The target is 30S ribosomal protein S3.

Target sequence: MDYFIVFVTTVTGLYFHWWLYVRIKRWMDRDLALSLAGQDQARRDYMLERLDEARRQGVKRRDLPRWLERTAADYPAS

Starting minibinder sequence: LEELIKKIAKAAAKLAALAQRAAPKKAAIAALSSSPEAGSEEEKELIRSLVEDHEEMDKVFDEIFDLVLELEIEIQIQIIIQQQQQHHQ

All structures and changes in binding described here are predicted by computation, not measured.

The first variant carries L69A, and its predicted effect on binding is neutral. In the starting design, which serves as the template, Leu69 sits on the binder's second helix and rests against target His17. Alanine only grazes His17 and nearby Leu14, while binder Gln76 picks up a contact with target Val6. The leucine's bulk seems to contribute little, and the template stays as it is.

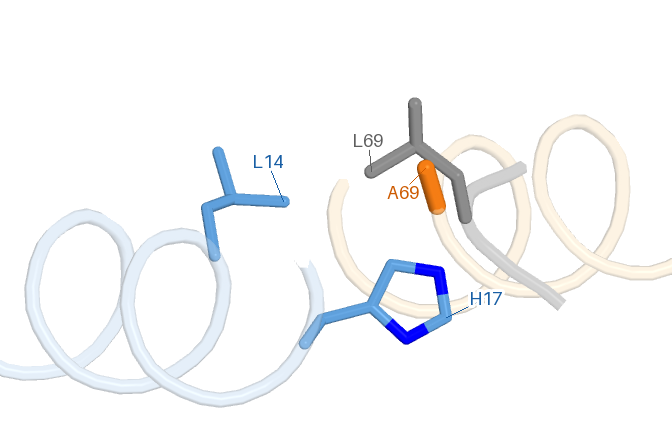
L69A beside target Leu14 and His17, with the old side chain in gray, the new one in orange and target residues in blue. In every panel, a dashed line is a polar contact in that particular model; the description keeps to bonds found in a majority of the models.

For D62L/Q76F, predicted binding to the target is lower. Binder Asp62 forms a hydrogen bond with target Tyr21 and a salt bridge with Lys25, whereas leucine merely lies against Tyr21. Farther along the second helix, Phe76 trades glutamine's hydrogen bond to target Thr10 for nonpolar contact with Val6 and Thr10. Binder Glu72, Ile79 and Gln83 also gain contacts, but the extra packing apparently fails to repay the lost polar interactions. Neither mutation is kept.

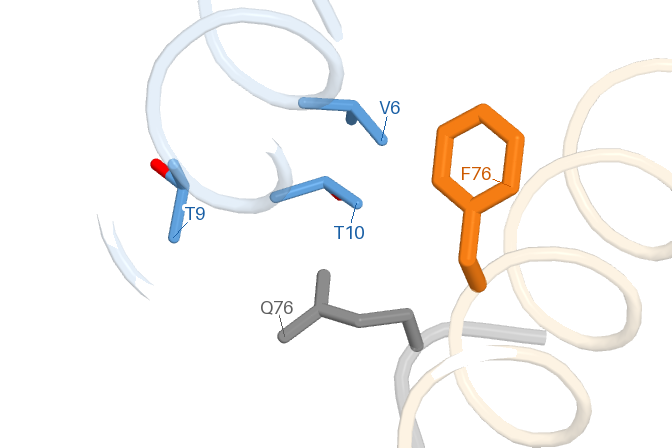
Q76F with target Val6, Thr9 and Thr10.

The I80V variant shows essentially unchanged predicted binding. Ile80, toward the end of the binder's second helix, touches target Val6, and the smaller valine touches Tyr3 instead. A backbone hydrogen bond between binder Phe65 and target His17 also disappears without evident cost. The template retains isoleucine.

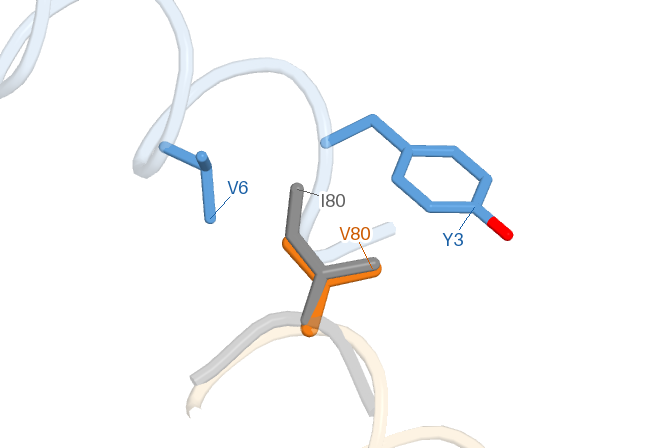
I80V with target Tyr3 and Val6.

The effect of I29N/V68S is predicted to be unfavorable for binding. On the binder's first helix, Ile29 only brushes target Ser35 and Leu36, while asparagine forms hydrogen bonds to their backbone. On the second, Ser68 replaces valine's packing against target His17 with a hydrogen bond, and the backbone bond from binder Phe65 to His17 is lost. Polar groups must give up water to pair at an interface, which may explain why new hydrogen bonds bring no net benefit here. The pair is dropped.

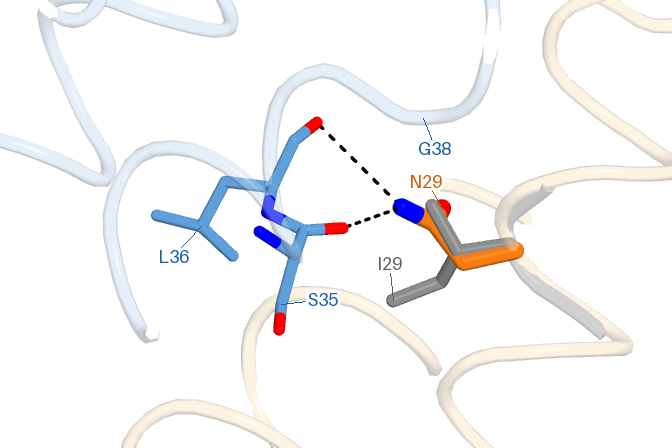
I29N with target Ser35, Leu36 and Gly38.

For K26T/D58L, predicted binding is far lower. In the template, Lys26 on the first helix forms a salt bridge with target Asp31 and touches Ser35. Binder Asp58, on the second helix, pairs with target Lys25 and Arg61 and lies against Met28. The variant cannot be placed reliably on the target, so its contacts are unknown. Lost charge pairing is a plausible cause, though the share of each mutation is unclear. Both are discarded.

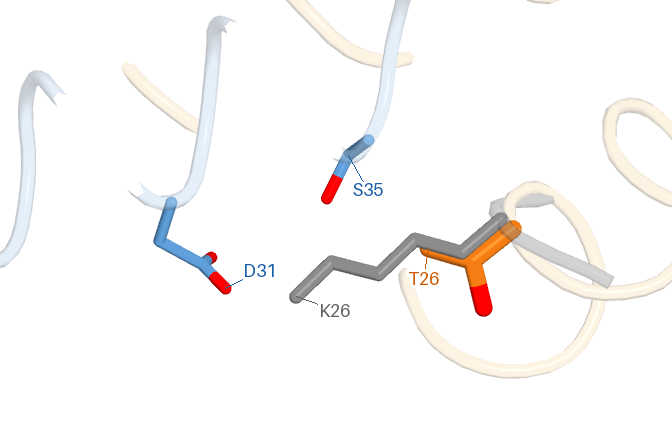
K26T with target Asp31 and Ser35, the variant laid onto the template's pose.

The H54T/E55W variant shows poorer predicted binding. On the binder's second helix, His54 spans target Met28 and Leu32, but the shorter threonine reaches only Leu32. Binder Glu55 lies against target Pro65 and pairs with Arg66, and tryptophan gives up both to lean on Arg62. Binder Arg48 also loses its salt bridge to target Glu69, along with a like-charge approach to Arg66. Reduced packing and charge pairing could both contribute, and the template is unchanged.

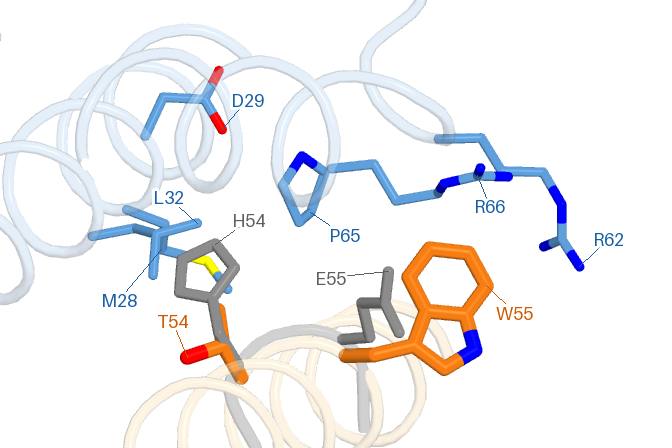
H54T/E55W with target Met28, Asp29, Leu32, Arg62, Pro65 and Arg66.

K26H/E55W has a strongly unfavorable predicted effect on binding. No trustworthy arrangement of the complex emerges, and the variant is set aside. The mutations remove the lysine that pairs with target Asp31 and the glutamate that pairs with target Arg66. Histidine is shorter than lysine and mostly uncharged at neutral pH. Together with K26T/D58L, this suggests that a positive charge at binder position 26 matters, although neither variant isolates it.

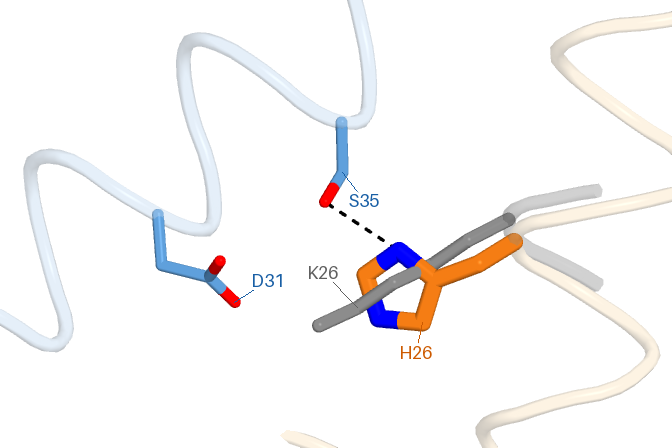
K26H with target Asp31 and Ser35.

For F65H, predicted binding is steady. Binder Phe65 lies against target His17 and Tyr21 and has a backbone hydrogen bond with His17. Histidine keeps the Tyr21 contact and forms its own hydrogen bond to His17. A flat, polar ring thus appears able to stand in for the hydrophobic one, but the template keeps phenylalanine.

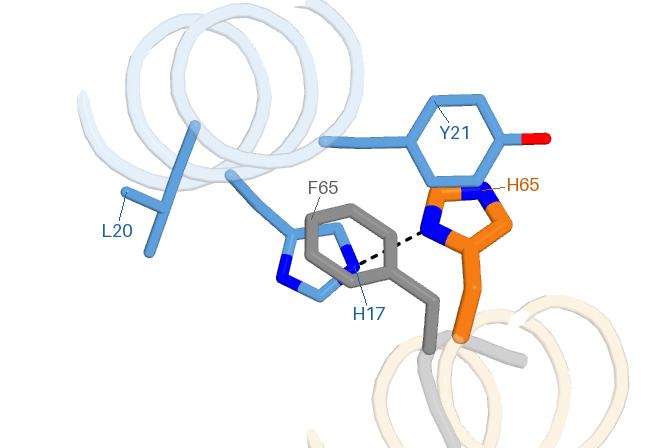
F65H with target His17, Leu20 and Tyr21.

The F61R/F65M variant shows weaker predicted binding. Binder Phe61 nestles against target Tyr21, Ile24 and Lys25, and arginine leaves these for Met28. Methionine at binder position 65 preserves the contacts of Phe65. Position 61 is therefore the likelier source of the loss, since a ring suited to a largely nonpolar patch gives way to a positive charge, but the mutations are not tested separately. Neither is carried forward.

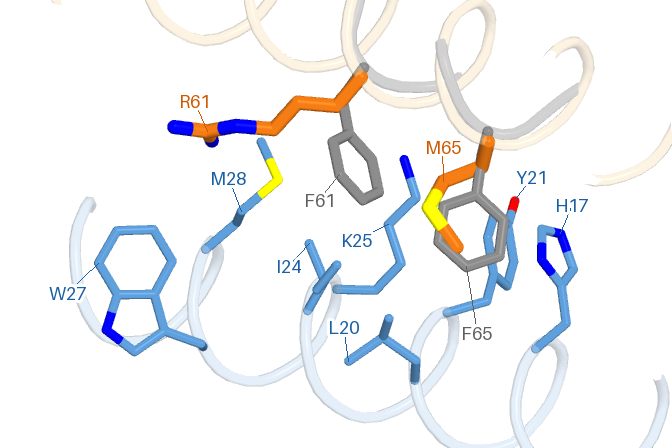
F61R/F65M with target His17, Leu20, Tyr21, Ile24, Lys25, Trp27 and Met28.

The predicted effect of F61Y is neutral for binding. Tyrosine covers target Tyr21, Ile24 and Lys25 just as phenylalanine does, although the backbone hydrogen bond from binder Phe65 to target His17 is lost. This supports the idea that the patch suits an aromatic ring, with or without a hydroxyl group. Phe61 remains in the template.

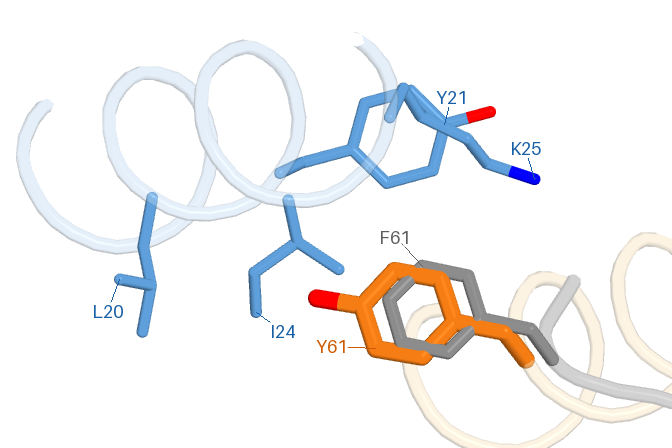
F61Y with target Leu20, Tyr21, Ile24 and Lys25.

For L69Y, computed binding stays about level. The larger tyrosine retains leucine's contact with target His17 and extends to Leu14. Elsewhere, binder Ser33 gains a hydrogen bond to the backbone of target Gln39. These added contacts bring no predicted advantage, and the mutation is not adopted.

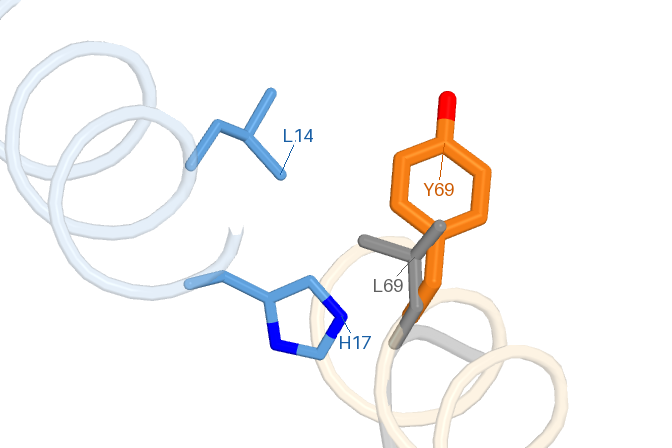
L69Y with target Leu14 and His17.

The K26R/H54I variant shows poorer predicted binding. Binder Arg26 preserves the salt bridge with target Asp31 and forms a hydrogen bond to Ser35. Isoleucine at binder position 54, like threonine earlier, touches target Leu32 but misses Met28. That shared loss suggests a useful role for His54, though it is never changed alone. The template keeps both original residues.

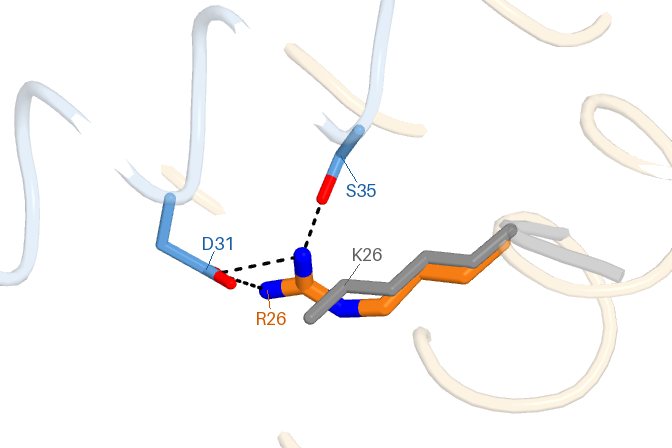
K26R with target Asp31 and Ser35.

L69R is predicted to be neutral for binding. Arginine lies against target Leu14 instead of His17. Binder Ser33 bonds to target Gln39, while binder Phe65 loses its backbone bond with His17. Small, aromatic and charged replacements all fare alike at binder position 69, suggesting a tolerant edge of the interface. Leucine stays.

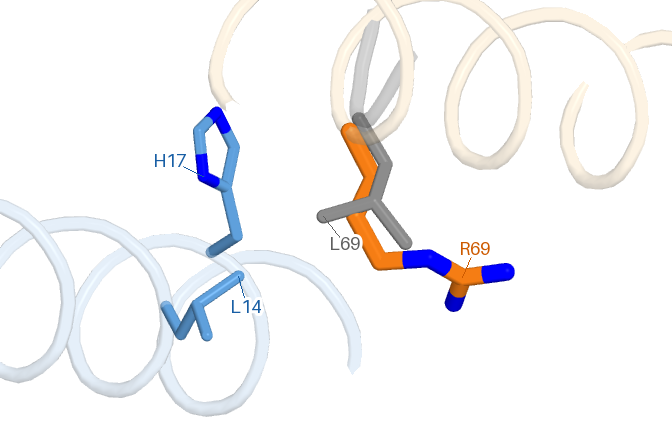
L69R with target Leu14 and His17.

For Q76E/I80M, predicted binding holds steady. Binder Glu76 still touches target Thr10 but lacks glutamine's hydrogen bond. Methionine at position 80 loses isoleucine's contact with target Val6 and finds no lasting partner. The bond from binder Ser33 to target Gln39 appears here too. The lost interactions seem dispensable, and the template stands.

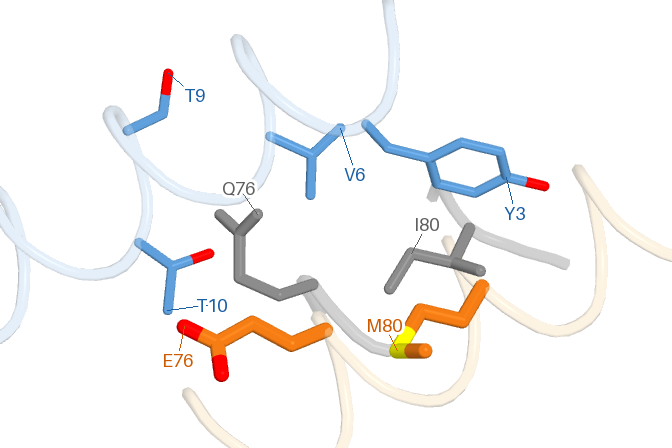
Q76E/I80M with target Tyr3, Val6, Thr9 and Thr10.

The I47R/E72F variant shows better predicted binding. Early in the binder's second helix, Ile47 touches target Leu36 and Glu69. Arginine lies against target Leu36 and Ala72 and bonds to the Leu36 backbone, despite approaching the like-charged Arg43. Binder Glu72 scarcely reaches the target, whereas phenylalanine settles on target Thr10, Gly13 and Leu14, where glycine's lack of a side chain plausibly leaves room for a ring. Binder Leu50, Gln76 and Gln83 also gain contacts. Either mutation or both may be responsible, and the pair enters the template.

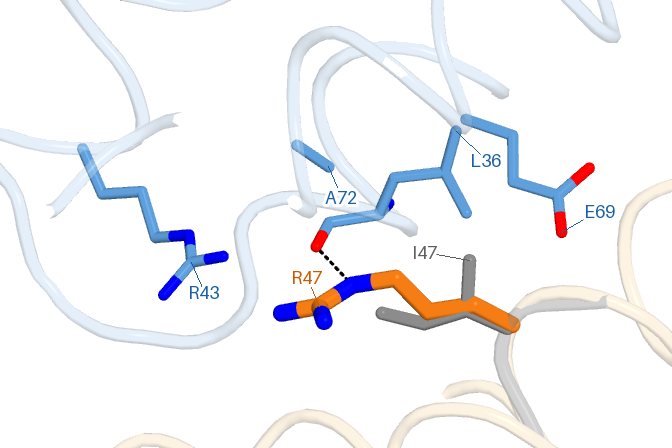
I47R with target Leu36, Arg43, Glu69 and Ala72.

On this new template, K10E has a neutral predicted effect. Neither lysine nor glutamate at this first-helix position makes a persistent contact with the target, which probably explains why reversing the charge matters so little. Lys10 is retained.

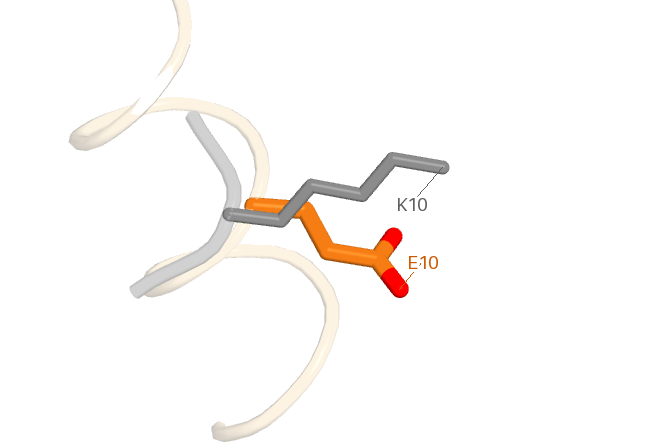
K10E, with no target residue close enough to be drawn.

For D58E, predicted binding is higher. Glutamate keeps aspartate's salt bridges with target Lys25 and Arg61 and reaches Met28, which Asp58 no longer lies against in the current template. It loses a backbone hydrogen bond with Lys25 and approaches the like-charged target Asp29, while binder Gln84 loses contact with target Tyr3. The same charge on a longer side chain seems to outweigh these costs, and the mutation is kept.

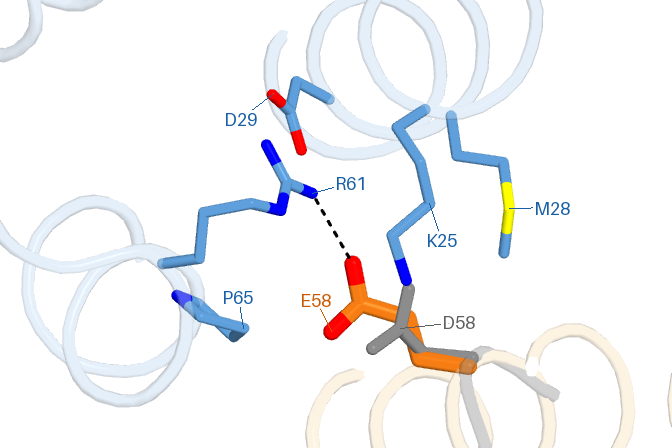
D58E with target Lys25, Met28, Asp29, Arg61 and Pro65.

The best design overall carries I47R/D58E/E72F. It is predicted to bind far better than the starting design, with a confidently modelled interface.

Final sequence: LEELIKKIAKAAAKLAALAQRAAPKKAAIAALSSSPEAGSEEEKELRRSLVEDHEEMEKVFDEIFDLVLELFIEIQIQIIIQQQQQHHQ

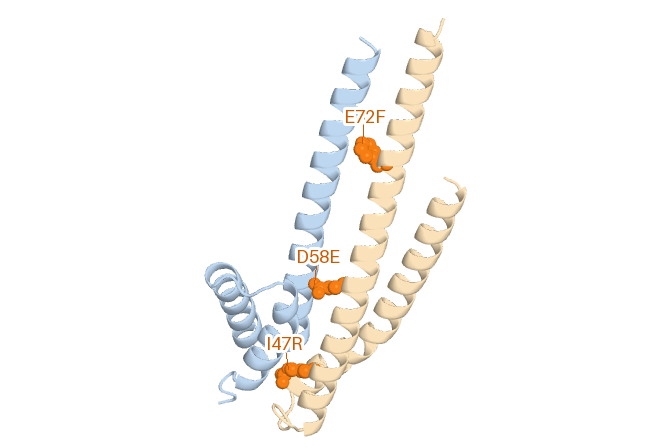
The whole final complex, with the target in pale blue, the binder in pale orange and the side chains that differ from the start as orange spheres.

The predictions favor a binder whose long second helix combines nonpolar packing with matched charges. Binder position 58 does best with glutamate facing target Lys25 and Arg61, the only gain traced to a single mutation. Binder Arg47 against target Leu36 and binder Phe72 over target Thr10, Gly13 and Leu14 are favored as a pair. An aromatic ring suits binder position 61, against target Tyr21 and Ile24, and position 65 accepts phenylalanine or histidine.

Paired mutations suggest, less directly, keeping a positive charge at binder position 26 for target Asp31, histidine at 54 for target Met28 and Leu32, and acidic residues at 55 and 62 for target Arg66 and Lys25. Binder positions 10, 69 and 80 tolerate the replacements tried but gain nothing from them. The predictions disfavor variants that replace salt-bridging residues with uncharged ones, remove the ring at 54 or 61, or put polar side chains at both 29 and 68.